Designing a minibinder against RecX

The target is regulatory protein RecX from a SAR116 cluster bacterium: MKAISETEKILENIGLKYLSKFETSEKQFKDFLWKKMLKINHELDQKEQDLLIKNILTKMKKLNYVNDSRYSELKSEQIFNTGGSKRMIIAKLTEKGIPESIIMNSLETLLKNNKSELISALIYIKKRRMGIFYSKNKNDNNPEELKKKWYGALARRGFSYDIVKKVLSIEDQFEAENIINRMKI

The starting design is a 67-residue minibinder: SEIERLKAQIADVEAQQAEYGRVLRRLRASPSSTENQIAFVEGILRRLDAEYARLKRQLALAELEAQ

In silico complex, binder last:
Amino acid sequence: MKAISETEKILENIGLKYLSKFETSEKQFKDFLWKKMLKINHELDQKEQDLLIKNILTKMKKLNYVNDSRYSELKSEQIFNTGGSKRMIIAKLTEKGIPESIIMNSLETLLKNNKSELISALIYIKKRRMGIFYSKNKNDNNPEELKKKWYGALARRGFSYDIVKKVLSIEDQFEAENIINRMKI
Amino acid sequence: SEIERLKAQIADVEAQQAEYGRVLRRLRASPSSTENQIAFVEGILRRLDAEYARLKRQLALAELEAQ
Repeated sequence: MKAISETEKILENIGLKYLSKFETSEKQFKDFLWKKMLKINHELDQKEQDLLIKNILTKMKKLNYVNDSRYSELKSEQIFNTGGSKRMIIAKLTEKGIPESIIMNSLETLLKNNKSELISALIYIKKRRMGIFYSKNKNDNNPEELKKKWYGALARRGFSYDIVKKVLSIEDQFEAENIINRMKI
Repeated sequence: SEIERLKAQIADVEAQQAEYGRVLRRLRASPSSTENQIAFVEGILRRLDAEYARLKRQLALAELEAQ
């Protein structure tokens, strides 16, 4: 009991220090604690280790220091703001152990705030200087090859064909900028 | 002190959460409110929740280190 209590105190302190720096998912925090447990000199069996980590996670969840819904909202917005696709948001949140229902709620929240996937695709091509944001001043006489490259890049970013087609069909840079700026922030 | 500074920041966030919570209830009760107005205030409350959680985690660490 004393060895369990001492080990829990050490691991909880390490966990709290981590949480003071980062917003995390439940899975990410649990995996962090397991990694740190391997470095602690303890004599706990596997059952005791499982209980210890479960107790720390339960406590941090009760205190609202770890929250999958909050993580999902923050992360999905971060990915959107860097020009990430819906597919990319789903993949990254799934990797972090976020339940599908929470992920779908986060996607719905983006739409409610006028953060459509067309806008994230525009953010991406602006960042990468593609499509309407391409500034080529000399001797690029192969527009079909450029368009193929842009389709490929956007597809690799996870955008659907319909979104790629829409974003690359915009012919007015002011229109593109206005669409992005309607997001406000 | 660090602890006193964090407690003051937390109290400020709590006051803002209470204020915007009242605004949101008013908007939801009003037939003239738009979905965009409600979503805007909901966004403010989400950012305040994230700030509150961050400050609470920082306060917990500061209090632990002061022991």

The site is largely helical. It includes target residues N13, L16, K17, L19, S20 and E23, a stretch around Y65, and R70, E73 and L74. The binder lays its second helix across them. Nothing here comes from an assay; every structure and every effect on binding is a model's prediction. Each variant is built on and compared with the incumbent, the best design so far, and all changes are in the binder.

K56A/L61I is predicted to weaken binding. In the starting design, binder L61 rests against target K17 and S20, while K56 grazes target Y65. The variant cannot be placed reliably, so its contacts are unknown. Isoleucine branches close to the backbone and may fit less well than leucine, but the shortening of K56 could also be responsible.

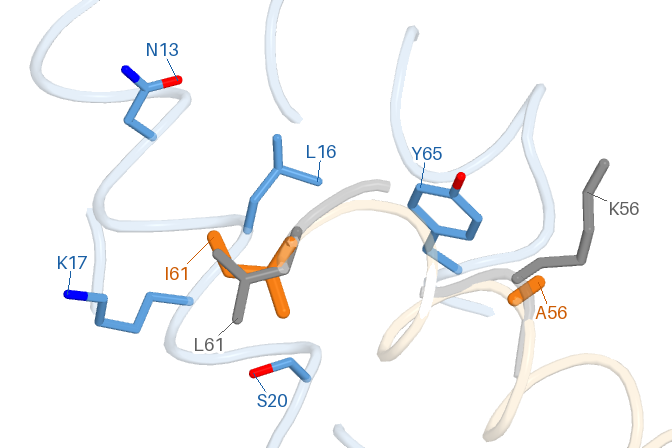
L61I and K56A near target N13, L16, K17, S20 and Y65, with old side chains in gray, new ones in orange and target residues in blue. Only one of the repeated predictions is pictured each time, with dashes for its possible hydrogen bonds; the discussion ignores those that don't recur across predictions.

N36D leaves predicted affinity about where it was. Binder N36 only brushes target K112 and N114, and the aspartate keeps just the faint contact with N114. A negative charge near a lysine might seem attractive, but no salt bridge forms. The starting design remains the incumbent.

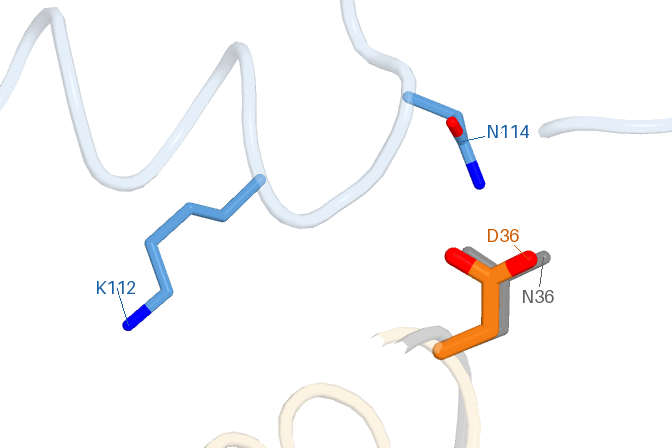
N36D beside target K112 and N114.

L61Y is a large predicted gain for binding. Tyrosine keeps the leucine's contacts with target K17 and S20 and adds L16. Its broad ring can cover both a leucine and the hydrocarbon part of a lysine, so fuller burial of this patch is the likely reason. The variant becomes the incumbent.

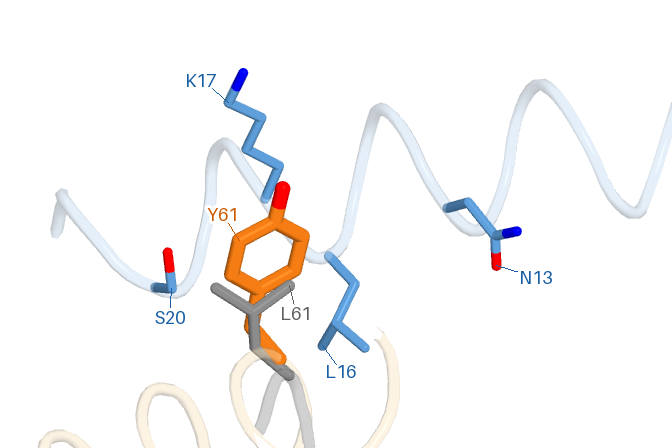
L61Y with target N13, L16, K17 and S20.

Given R57F/L64N, the model expects greatly diminished binding. In the incumbent, binder R57 hydrogen bonds to the backbone of target L19, forms a salt bridge with E23, and lies against L19, E23 and Y65. Phenylalanine can supply neither polar interaction. Meanwhile, asparagine replaces the nonpolar L64 that leans on target N13. No dependable pose emerges, and the blame cannot be divided between the changes.

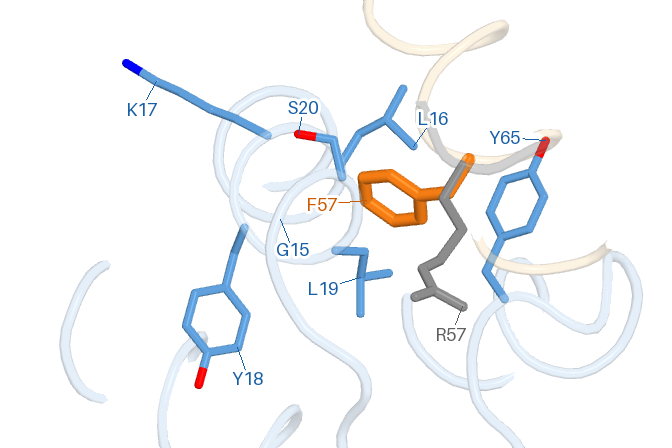
R57F, laid onto the incumbent's pose, near target L16, L19, S20 and Y65.

The bottom line on D49T/Y61H is much poorer predicted binding. Threonine lacks the charge with which binder D49 pairs with target R70. Histidine offers a smaller, more polar ring than Y61 to target L16, K17 and S20. Either could matter, and the model settles on no clear arrangement of the complex.

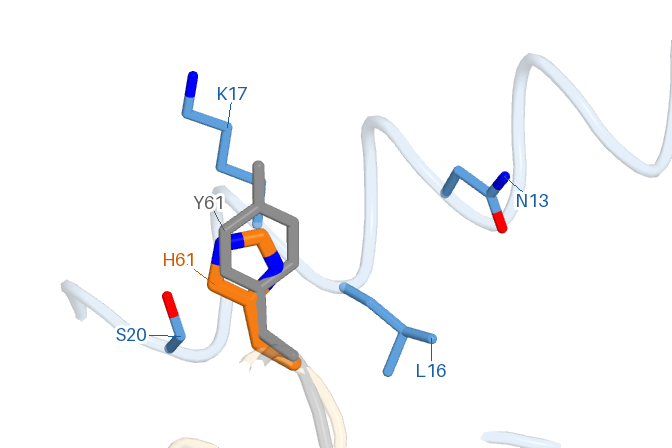
Y61H with target N13, L16, K17 and S20.

E42A/Y61P sharply weakens binding in the prediction. Alanine removes the salt bridge between binder E42 and target K112. Proline removes the ring at 61 and, having no backbone NH, tends to disrupt a helix. That is a plausible cause, although the changes come together and the variant's position on the target is uncertain.

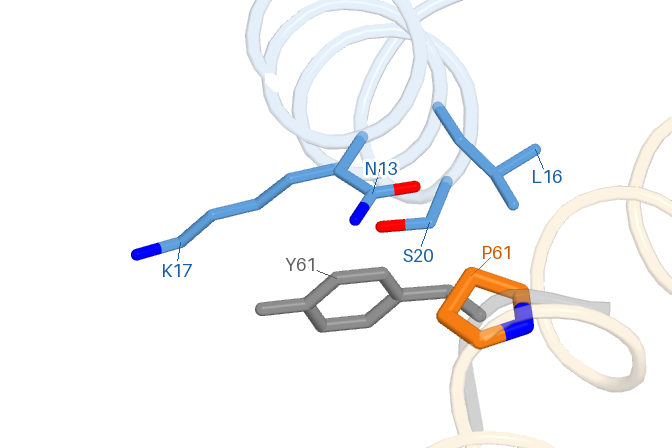
Y61P, laid onto the incumbent's pose, near target N13, L16, K17 and S20.

The L64A change compromises predicted affinity. Binder L64 sits against target N13, whereas alanine only skims N13 and L16. Elsewhere, binder Q58 gains a contact with target S20, and the D49 salt bridge to target R70 disappears. The leucine's bulk probably helps seat this end of the helix, and L64 stays.

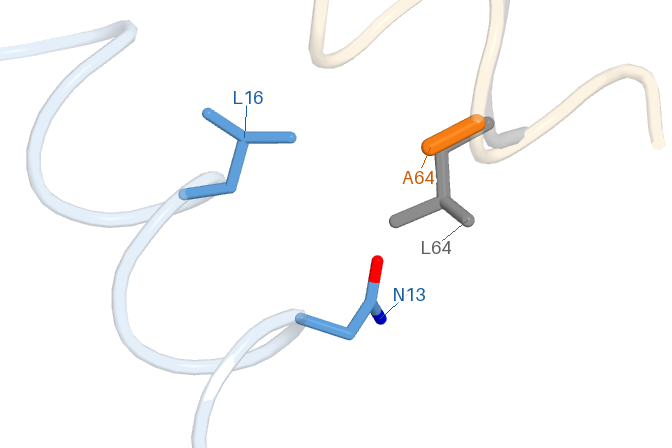
L64A beside target N13 and L16.

A53Q/K56W is a large predicted loss for binding. Binder A53 lies against target R70, and K56 has only a glancing contact with target Y65. Both side chains grow, so crowding is conceivable. With no trustworthy pose, however, the contacts cannot explain the result or single out either change.

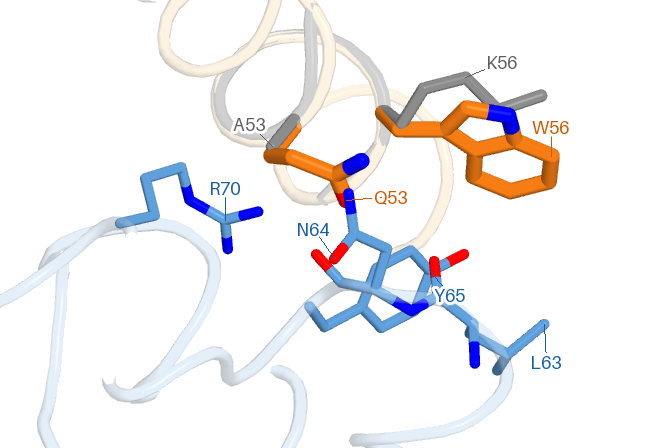
K56W and A53Q, laid onto the incumbent's pose, near target L63, N64, Y65 and R70.

Given R57M, the model expects far weaker binding. Methionine is long and flexible like arginine, but it cannot reproduce the hydrogen bond to the target L19 backbone or the salt bridge with E23. The complex is no longer predicted with confidence. This change stands alone, so it suggests that the charged tip of R57 is worth keeping despite the like charge of target R70 nearby.

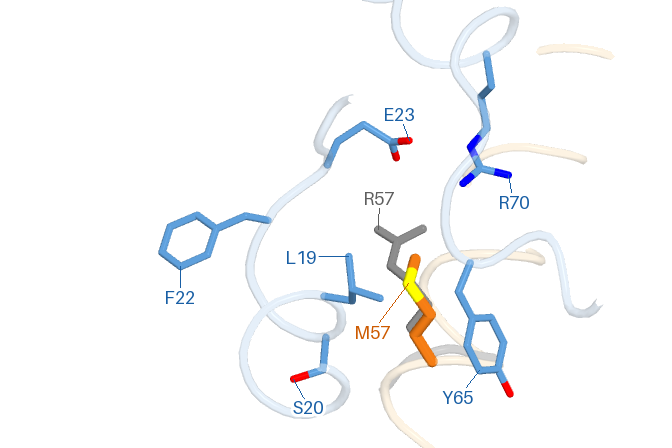
R57M among target L19, S20, F22, E23, Y65 and R70.

For Y61N, the bottom line is much poorer predicted binding. Asparagine is short and polar, and it probably cannot cover target L16, K17 and S20 as the tyrosine does. The model finds no convincing placement. Here the loss belongs to position 61 alone, which supports the case for a broad, mostly nonpolar side chain.

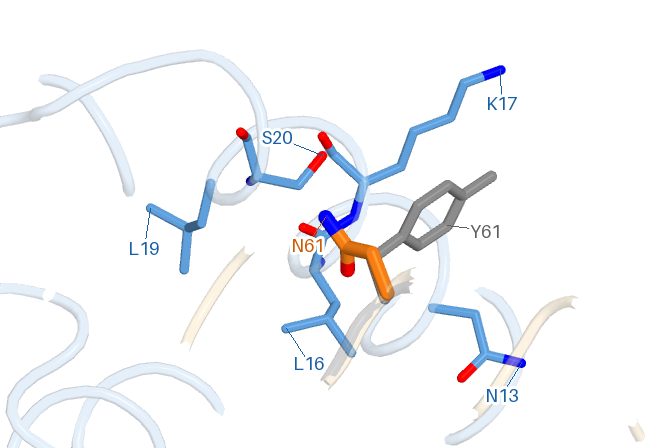
Y61N, laid onto the incumbent's pose, near target L16, K17, L19 and S20.

A53W is predicted to strengthen binding. Where alanine meets only target R70, tryptophan spreads across N64, Y65 and R70. Its flat indole suits both an aromatic neighbor and an arginine side chain, and the added surface apparently outweighs the loss of the binder D49 salt bridge to R70. There is evidently room at 53, so size there is unlikely by itself to explain A53Q/K56W. The new incumbent carries A53W/L61Y.

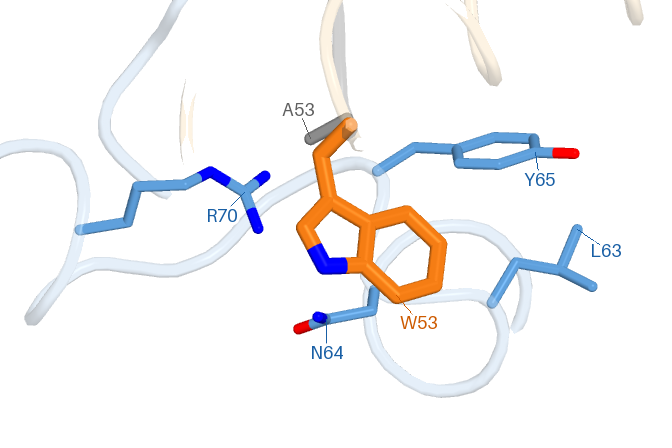
A53W with target L63, N64, Y65 and R70.

The R46E/W53Y pair lowers predicted affinity. Binder R46 makes only light contact with target E73, T109 and N113 in the incumbent, and glutamate puts a negative charge beside E73. Tyrosine at 53 keeps target N64 and R70 but loses Y65. Repulsion and reduced coverage are both reasonable explanations, and this variant does not separate them.

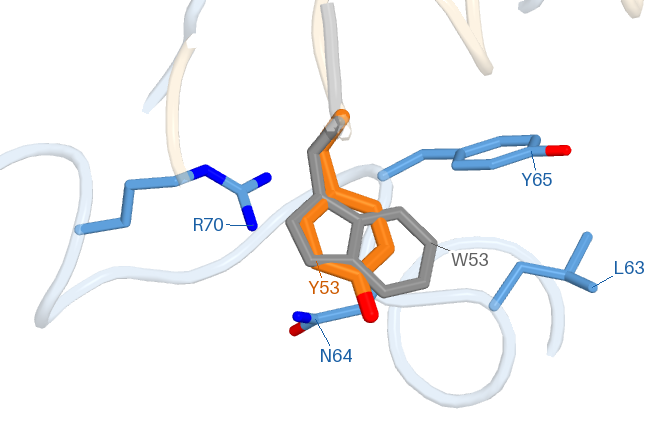
W53Y with target L63, N64, Y65 and R70.

E42N/R47I is a predicted loss for binding. Two salt bridges go, binder E42 to target K112 and binder R47 to target E77, and neither replacement holds a lasting contact. Relief of the like-charge pairing between R47 and target K115 does not seem to compensate, nor does a new hydrogen bond from binder R46 to target N113. At least one of the original residues appears useful.

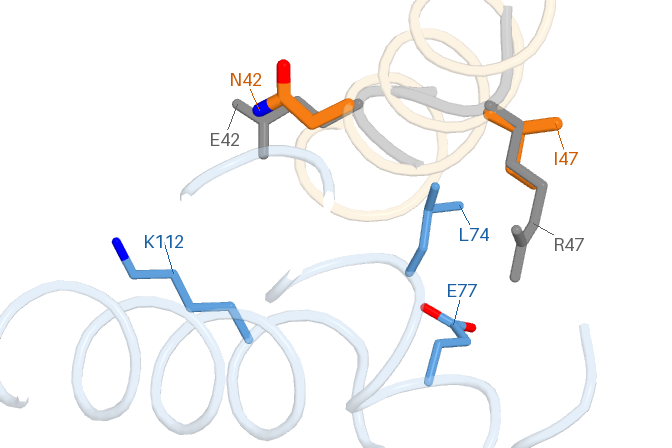
R47I and E42N near target L74, E77 and K112.

Given F40R/R46F, the model expects improved binding. Binder F40 merely grazes target N113, and arginine there makes no consistent contact. At 46, phenylalanine trades the arginine's light contacts for packing against target R70, E73 and L74, whose side chains all offer hydrocarbon surface. The contacts point toward F46, but neither change is tested alone. Both are carried into the new incumbent.

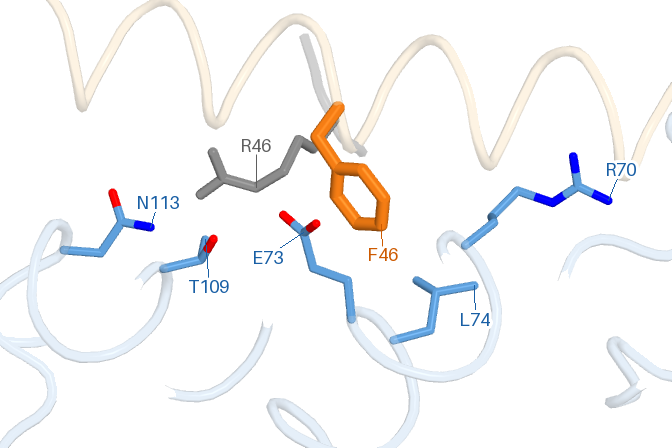
R46F with target R70, E73, L74, T109 and N113.

The bottom line on N36T is essentially unaffected binding in the model. Threonine, like aspartate before it, keeps a faint contact with target N114 and drops the one with K112. Position 36 seems too peripheral for these small polar swaps to matter, and the incumbent stands.

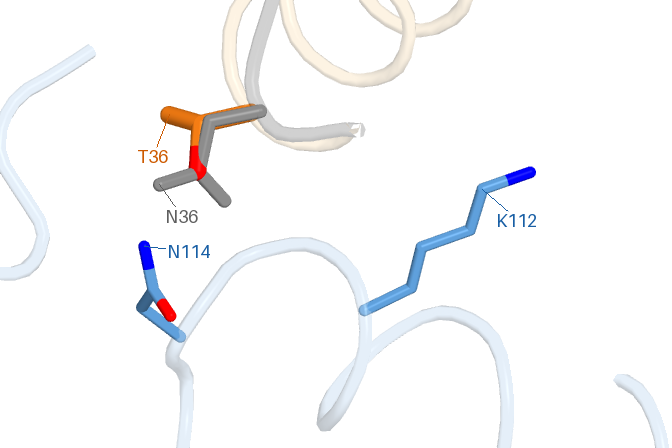
N36T beside target K112 and N114.

The best design overall carries F40R/R46F/A53W/L61Y. It has a confidently modelled interface and is predicted to bind far better than the start: SEIERLKAQIADVEAQQAEYGRVLRRLRASPSSTENQIARVEGILFRLDAEYWRLKRQLAYAELEAQ

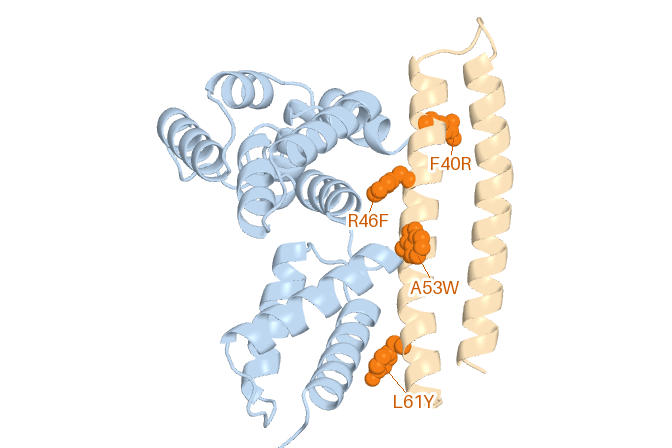
The whole final complex, with the target in pale blue, the binder in pale orange and side chains that differ from the start as orange spheres.

For this target, the predictions favor a helix with large aromatic side chains on either side of an arginine. Binder R57 reaches target E23 and the L19 backbone. Y61 covers target L16, K17 and S20, and W53 covers N64, Y65 and R70. F46 covers R70, E73 and L74, though its benefit is seen only together with F40R. Binder L64 supplies bulk against target N13, while A50, Q58 and A60 fill in against target L74, S20, and L16 with Y65, respectively.

The predictions argue against a nonpolar residue at 57, a small polar one at 61, and trimming 64 to alanine. With less certainty, since the changes are paired, they also discourage proline at 61, an acid at 46 beside target E73, and removing the E42 and R47 salt bridges together. The D49 salt bridge can be traded for broader packing, and position 36 tolerates both small polar replacements tried.